Client: The target is BetI, a transcriptional regulator from Bacillota, or possibly one domain of it. What is the site like?

Consultant: It is a helical surface, largely hydrophobic, with several charged and polar side chains.

Client: Here is the target sequence: MRKEEKTRLRREKIITAALFEFATKGYQGFVINELCKVDGISKGVLYHNFSGKSDLYLTCFQESFEKALAVFLGVEGQVPSLADYMERRHQFYQQYPEHSHIFFEAMIATPEELEADIAPQKAIFLDLNEQVCQKLISESKSYLFGLE

And here is the starting minibinder: MKKKLIEEFIEELSEINPEFGEKFKKILEETIKDPSNLEENLKELQKLAKEVYEEEKSEELVDNIFRAFHDVLNP

Predicted starting complex, target first:
């Protein structure tokens, strides 16, 4: 196994274990020493790949954010109707429950020390919500008044 | 913050006509309780929006009806 491939596999295992722990305990409840103890991850290996709890959380969050947007926007990347958007938010939870917990924690109950790091993604999510809202308004008004 | 804004908006509708605030609140609560009724409840919301517009001639108020509905359902 090549050095780069071994390093990638160890990083992915850390992310997978951390994803479960963050989804279960939240950001505040997560403790690196407990992750290492419970999941059999060396602290030396962890700190080789990540600088600490915040770095690890933001890595898990970025993956969660990418998956959320892919589900919310669908293959076409178009702004969904209100009905489709609500169904896709439910589908995201069903398909990716751990990612969904981290995503909505970050968006709705943002850990205070991570506000600046998460702000760009939060802005994208809020803009999507606004676009769905504007689509609802436009379609409803066109339906009600468009034939006049 | 959104909870306070929604309560204020319901009161605004009720000041125009008590039935408007009552209908909006009922449509919203029914949709939250059972999201599978969204399509039917959205038709009821559109009927309410038309009634409000016929009384007040305010496109802004109509926009706010749909915005308030959206914002509560998609926090």
């Amino acid at each position: 196994m090549r050095k780069e491939e071994k390093t990638r596999l160890r990083r992915e295992k850390i992310i997978t274990a951390a994803l479960f722990e963050f989804a279960t305990k939240g950001y505040q409840g997560f403790v690196i020493n407990e992750l290492c103890k419970v999941d059999g991850i060396s602290k030396g290996v962890l700190y080789h790949n990540f600088s600490g709890k915040s770095d690890l959380y933001l890595t898990c969050f970025q993956e969660s954010f990418e998956k959320a947007l892919a589900v919310f926007l669908g293959v076409e990347g178009q702004v969904p109707s209100l009905a489709d958007y609500m169904e896709r938010r439910h589908q995201f939870y069903q398909q990716y429950p751990e990612h969904s917990h981290i995503f909505f924690e970050a968006m709705i109950a943002t850990p205070e020390e991570l506000e600046a790091d998460i702000a760009p993604q939060k802005a994208i999510f809020l803009d999507l919500n606004e676009q769905v809202c504007q689509k609802l308004i436009s379609e409803s008004k066109s339906y009600l008044f468009g034939l006049e | 913050m959104k909870k306070k804004l929604i309560e204020e908006f319901i009161e605004e509708l009720s000041e125009i006509n008590p039935e408007f605030g009552e209908k909006f609140k009922k449509i919203l609560e029914e949709t939250i309780k059972d999201p599978s009724n969204l399509e039917e409840n959205l038709k009821e919301l559109q009927k309410l929006a038309k009634e409000v517009y016929e009384e007040e001639k305010s496109e802004e108020l109509v926009d706010n009806i749909f915005r308030a509905f959206h914002d509560v359902l998609n926090p």

Consultant: All structures and binding outcomes here are computed, not measured. The binder has 75 residues, so any higher number belongs to the target. It engages through helices 3 and 4 and its final loop. Each variant is compared with the template, the best design so far.

Client: On binder helix 4, Glu59 and Arg67 form salt bridges with target Lys141 and Glu130, respectively, and Arg67 also touches Cys133. Does Glu59→Lys + Arg67→Tyr make a weaker binder?

Consultant: Yes, it is predicted to be weaker. Tyr67 hydrogen-bonds to Glu130 and Gln134, but both bridges go, as does binder Leu42's contact with Leu136. Lys59 hardly reaches Lys141, and their like charges may repel, though neither mutation is isolated.

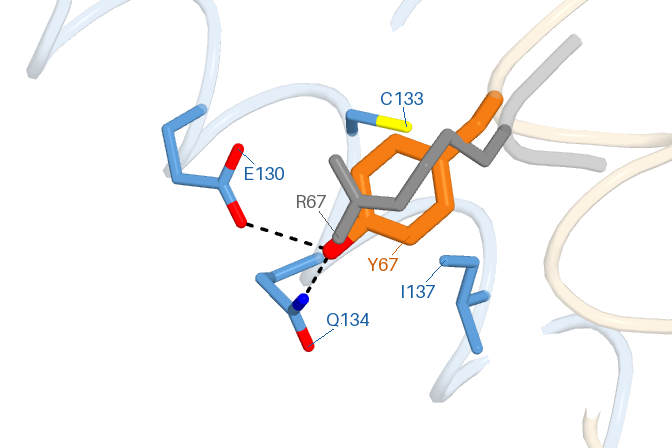
Arg67→Tyr, with the old side chain gray, the new one orange, and target Glu130, Cys133, Gln134 and Ile137 blue. Each close-up shows one of several predicted models, with close polar atoms joined by dashes; the text follows the consensus of the predictions, so the two can differ.

Client: Ala49 on helix 3 grazes target Leu144, while His70 on helix 4 hydrogen-bonds to Asn129's backbone and lies against Val132 and Cys133. Is Ala49→Trp + His70→Asp a help, a hindrance or neither?

Consultant: A large predicted hindrance. No reliable bound structure emerges, so crowding at 49 and a buried charge at 70 are only possible explanations.

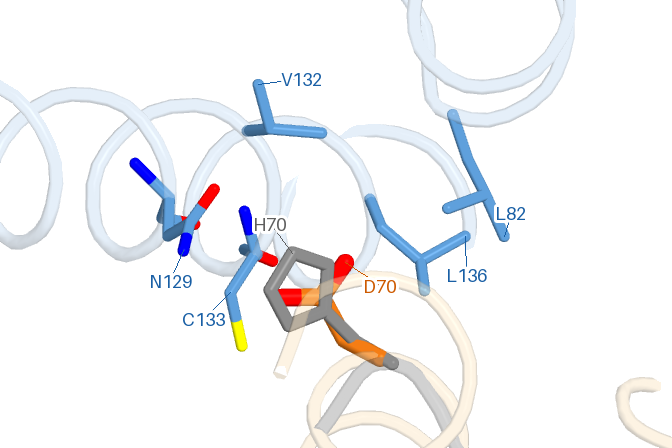
His70→Asp, laid onto the template's pose, with target Asn129, Val132 and Cys133.

Client: Is binding diminished with His70→Phe alone, which replaces that histidine beside Asn129?

Consultant: No, predicted binding is about the same, and the template stays. Phe70 keeps the histidine's neighbours and adds target Leu82 and Tyr85. The wider hydrophobic contact may offset the lost hydrogen bond.

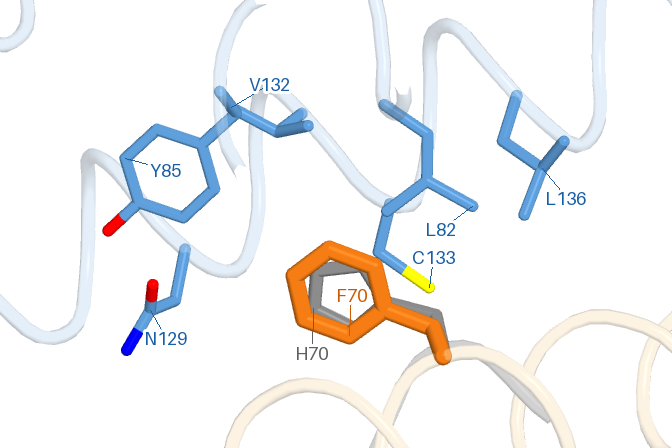
His70→Phe among target Leu82, Tyr85, Asn129, Val132 and Cys133.

Client: Asp63 on helix 4 pairs with target Lys141, as Arg67 does with Glu130. Does Asp63→Val + Arg67→His weaken or strengthen binding?

Consultant: It weakens predicted binding. Val63 meets Ile137 and His67 keeps Cys133, but both salt bridges disappear, along with binder Gln46's hydrogen bond to Ser140. The new packing probably cannot repay those polar losses.

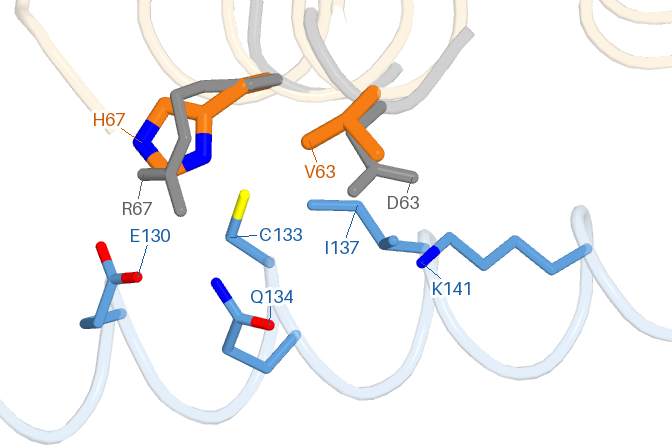
Asp63→Val + Arg67→His with target Glu130, Cys133, Ile137 and Lys141.

Client: Asn74, in the binder's final loop, rests on target Tyr85 and Arg89. Might Asn74→Phe make a weaker binder?

Consultant: Yes, on this template it is computed to be weaker. The ring adds Leu82 and Met86, but binder Pro75 loses its backbone hydrogen bond to Arg89, and Leu42 leaves Leu136. Fitting the ring here may disturb other contacts.

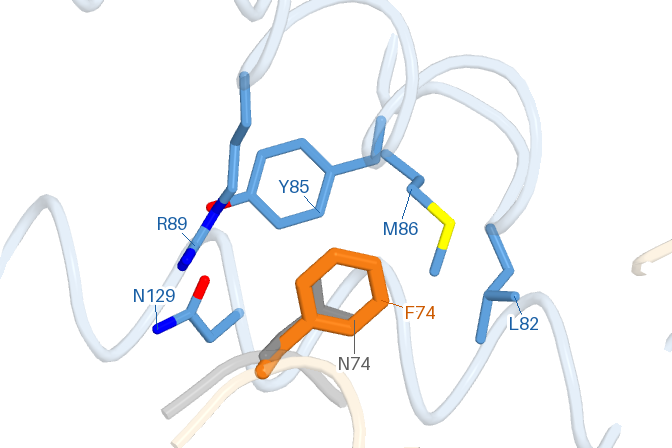
Asn74→Phe beside target Leu82, Tyr85, Met86 and Arg89.

Client: What is your verdict on Ala49→Met, where the alanine only brushes target Leu144?

Consultant: A severe hindrance, by prediction. The binder has no dependable placement, so contacts cannot explain it. A longer side chain may be hard to accommodate there.

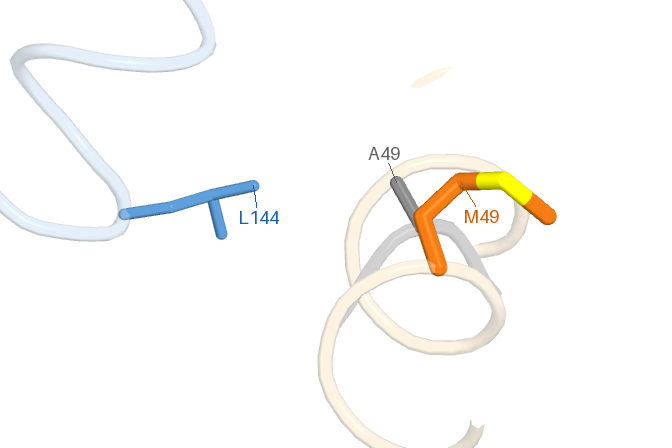
Ala49→Met, overlaid on the template's pose, with target Leu144.

Client: On helix 4, Phe66 touches target Leu136 and Ser140, and Leu73 touches Met86. Is binding diminished in Phe66→Leu + Leu73→Ser?

Consultant: No, modelled binding holds about level, and the template is unchanged. Leu66 meets Ile137 and Ser140, Ser73 meets Leu82, and binder Asn74 picks up Met86. Such redistribution may compensate for the smaller side chains.

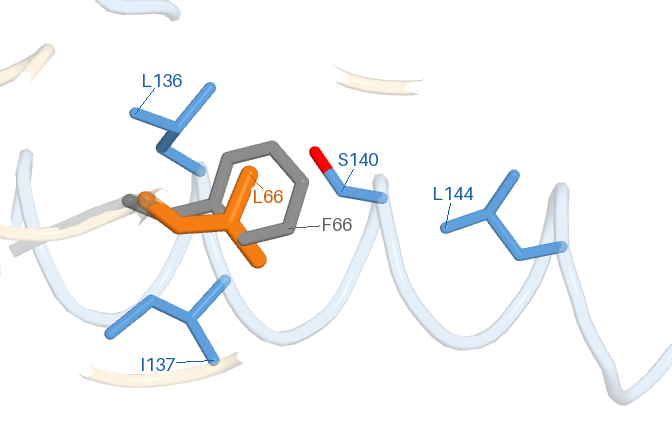
Phe66→Leu with target Leu136, Ile137, Ser140 and Leu144.

Client: Binder Arg67 contacts Glu130 and Cys133, and Asn74 contacts Tyr85 and Arg89. Does Arg67→Ser + Asn74→Thr weaken or strengthen binding?

Consultant: It is expected to weaken it. Thr74 keeps the same partners, but Ser67 scarcely reaches the target, and binder Leu42 loses Leu136. Reduced packing at 67 is a plausible cause, though the threonine may contribute.

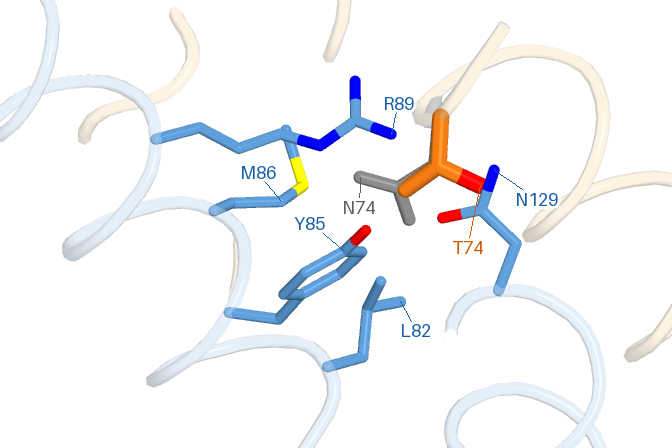
Asn74→Thr near target Leu82, Tyr85, Met86 and Arg89.

Client: Would Asn74→Tyr, at that same spot on Tyr85 and Arg89, make a weaker binder?

Consultant: Yes, far weaker in the prediction, with no trustworthy bound arrangement. Tyrosine is phenylalanine plus a hydroxyl, which perhaps lacks room or a hydrogen-bond partner here.

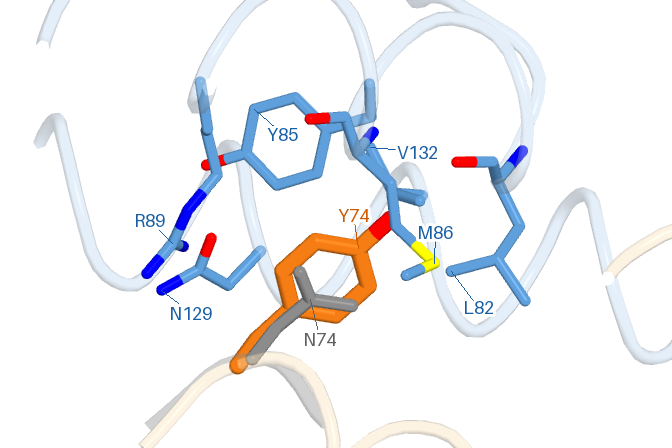
Asn74→Tyr with target Leu82, Tyr85, Met86, Arg89 and Asn129.

Client: Gln46 on helix 3 hydrogen-bonds to target Ser140, and His70 to Asn129's backbone. Is Gln46→Arg + His70→Phe a help, a hindrance or neither?

Consultant: A predicted help, and this becomes the template. Arg46 keeps the hydrogen bond while its longer chain lies against Ser140 and Tyr143, and Phe70 again reaches Leu82 and Tyr85. Since Phe70 alone is neutral, the gain probably needs Arg46, either by itself or together with the ring.

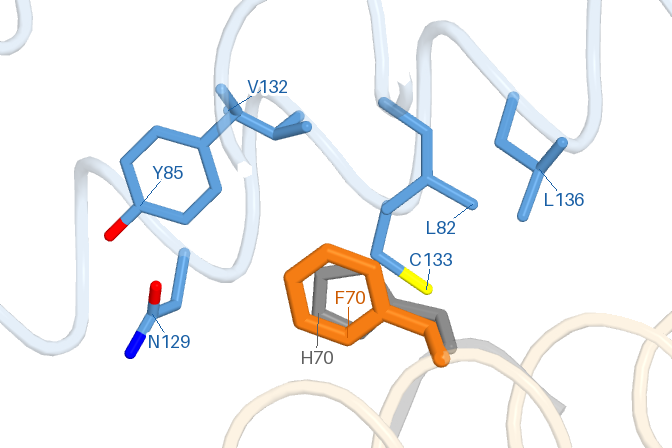
His70→Phe with target Leu82, Tyr85, Asn129, Val132 and Cys133.

Client: Binder Leu73 sits against target Met86. Is binding diminished with Leu73→Arg?

Consultant: Yes, predicted binding is greatly diminished, and the binder's placement becomes uncertain. A long, charged side chain probably suits the hydrophobic patch around Leu82 and Met86 poorly.

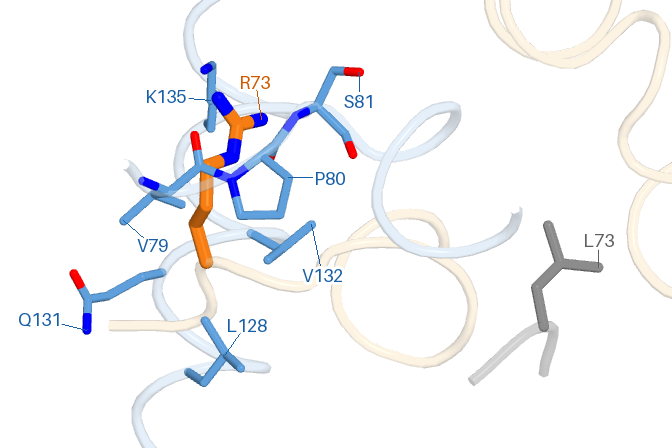
Leu73→Arg, laid onto the template's pose, with target Val79, Pro80, Ser81, Val132 and Lys135.

Client: Does Arg67→Met weaken or strengthen binding, given the arginine's bridge to Glu130 and contact with Cys133?

Consultant: Neither; computed binding is steady, and Arg67 stays. Methionine lies along Cys133 and Ile137, suggesting that a long nonpolar chain can stand in for this salt bridge.

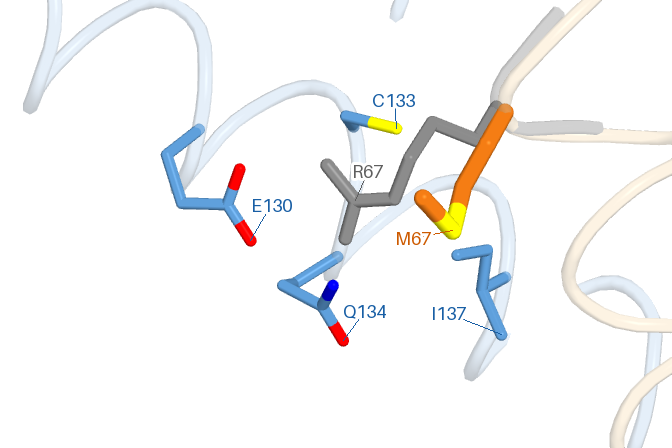
Arg67→Met beside target Glu130, Cys133, Gln134 and Ile137.

Client: In the current template, binder Asn74 touches only Tyr85. Does Asn74→Phe make this one a weaker binder?

Consultant: Not weaker; it is predicted to be stronger, and Phe74 joins the template. The ring covers Leu82, Tyr85, Met86 and Arg89, while binder Leu73 gives up Met86. The same mutation hurts the starting design, so its value appears to depend on Arg46, Phe70 or both. Here it does not cost a Pro75 hydrogen bond, which may explain the reversal.

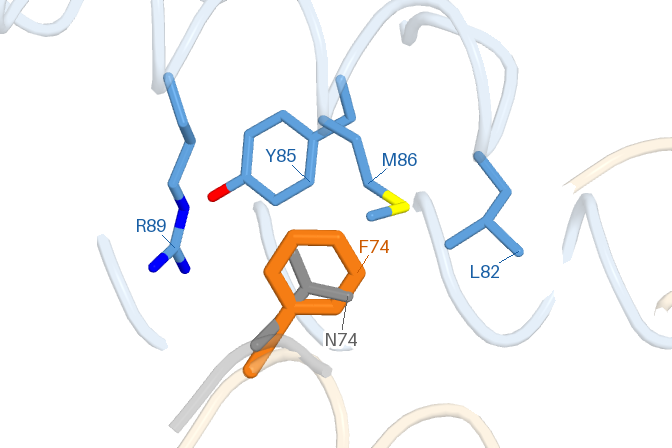
Asn74→Phe with target Leu82, Tyr85, Met86 and Arg89.

Client: On helix 4, Phe69 leans on target Leu82, and Phe70 on Leu82, Asn129, Val132 and Cys133. What is your verdict on Phe69→Gly + Phe70→Tyr?

Consultant: A major hindrance to modelled binding. Tyr70 keeps those partners and adds hydrogen bonds to Asn129, but Gly69 makes no lasting contact. Glycine removes a ring and tends to destabilize helices, so it is the likelier culprit, though the pair leaves that unproven.

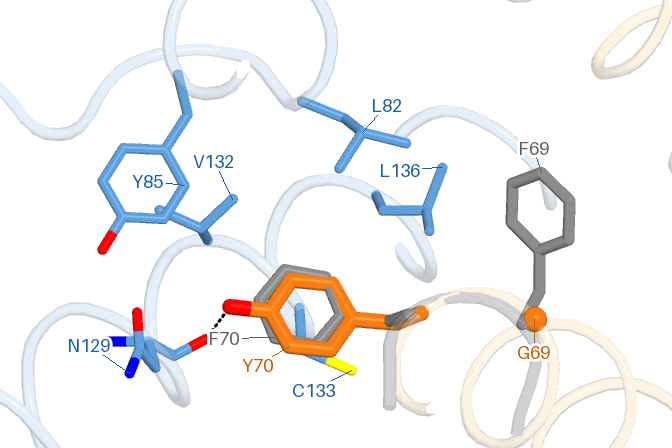
Phe69→Gly + Phe70→Tyr with target Leu82, Asn129, Val132 and Cys133.

Client: Lys50 on helix 3 lies against target Leu144. Is binding diminished with Lys50→Tyr?

Consultant: No, it is predicted to be about equal, and Lys50 stays. Tyrosine also touches Leu144, so either a ring or lysine's carbon chain seems to serve.

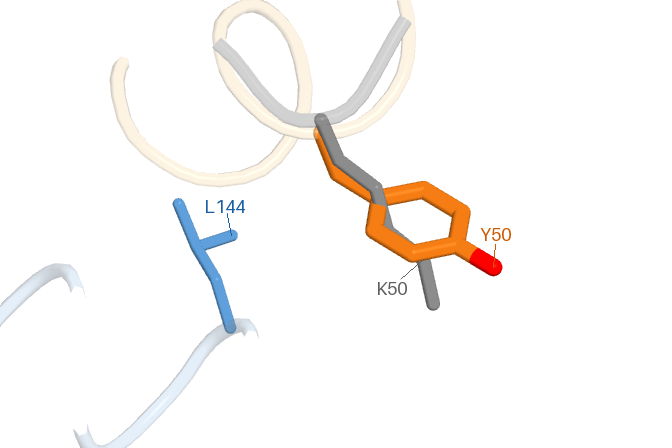
Lys50→Tyr beside target Leu144.

Client: Binder Glu59 still forms its salt bridge with Lys141. Does Glu59→Trp weaken or strengthen binding?

Consultant: It weakens computed binding. Tryptophan rests against Lys141 and Phe145 but cannot pair with the lysine's charge. Together with the earlier variant carrying Lys59, this suggests that the position favors an acid.

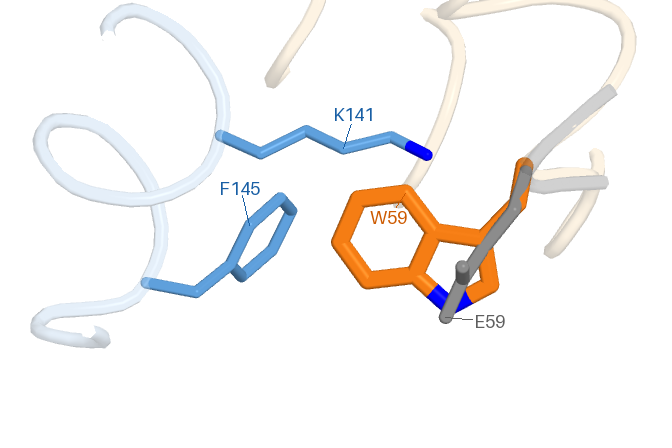
Glu59→Trp with target Lys141 and Phe145.

Client: On helix 3, Leu38 contacts target Leu82, Ala83 and Met86, while Ala49 skims Leu144. Would Leu38→Ile + Ala49→Trp make a weaker binder?

Consultant: Yes, weaker by prediction. Ile38 keeps the same partners and Trp49 reaches Leu144 and Phe145, but binder Arg46 loses Tyr143. Every variant that enlarges Ala49 fares worse, so I suspect its bulk, without excluding the isoleucine.

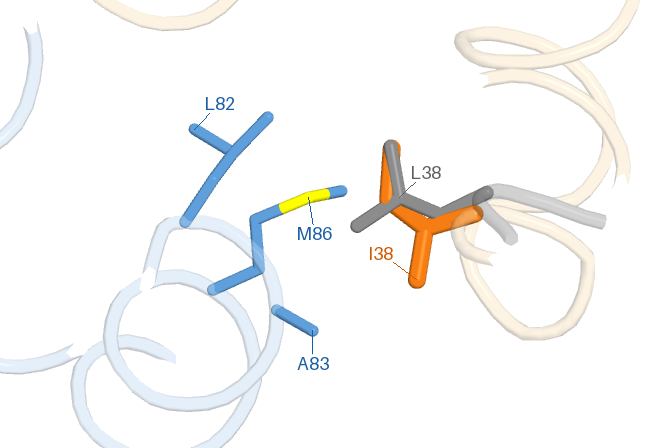
Leu38→Ile with target Leu82, Ala83 and Met86.

Client: Which design is best overall?

Consultant: The one carrying Gln46→Arg + His70→Phe + Asn74→Phe. It is predicted to bind far better than the start, with a confidently modelled interface. Its sequence is: MKKKLIEEFIEELSEINPEFGEKFKKILEETIKDPSNLEENLKELRKLAKEVYEEEKSEELVDNIFRAFFDVLFP

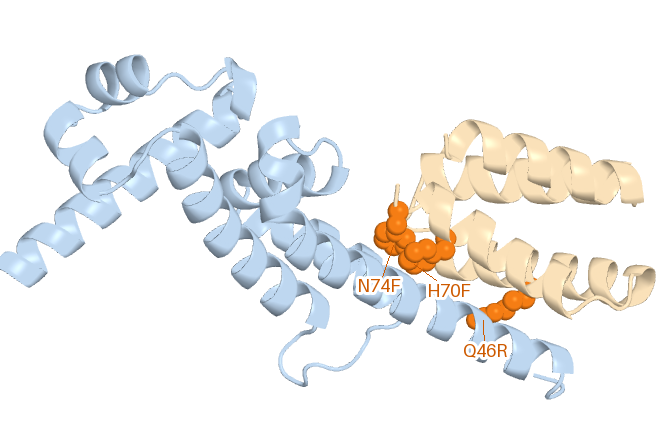
The whole final complex, with the target pale blue, the binder pale orange and the side chains that differ from the start as orange spheres.

Client: So what does this target want from a binder?

Consultant: The predictions favor hydrophobic cover around target Leu82, supplied by binder Leu38, Phe69, Phe70, Leu73 and Phe74. Phe70 extends to Val132 and Cys133, and Phe74 to Tyr85 and Met86, although Phe74 helps only in the template already carrying Arg46 and Phe70.

Across the site, they favor a long hydrogen-bond donor at binder position 46, reaching Ser140 and Tyr143, and acids at 59 and probably 63, facing Lys141. Binder Tyr53 and Phe66 add packing against Phe145 and Leu136, respectively. There is room for tyrosine at 50, methionine at 67, or leucine at 66 paired with serine at 73.

They argue against bulk at 49, arginine at 73 and, at least in the starting design, tyrosine at 74. Glycine at 69 and aspartate at 70 are also suspect, though each appears only alongside another mutation.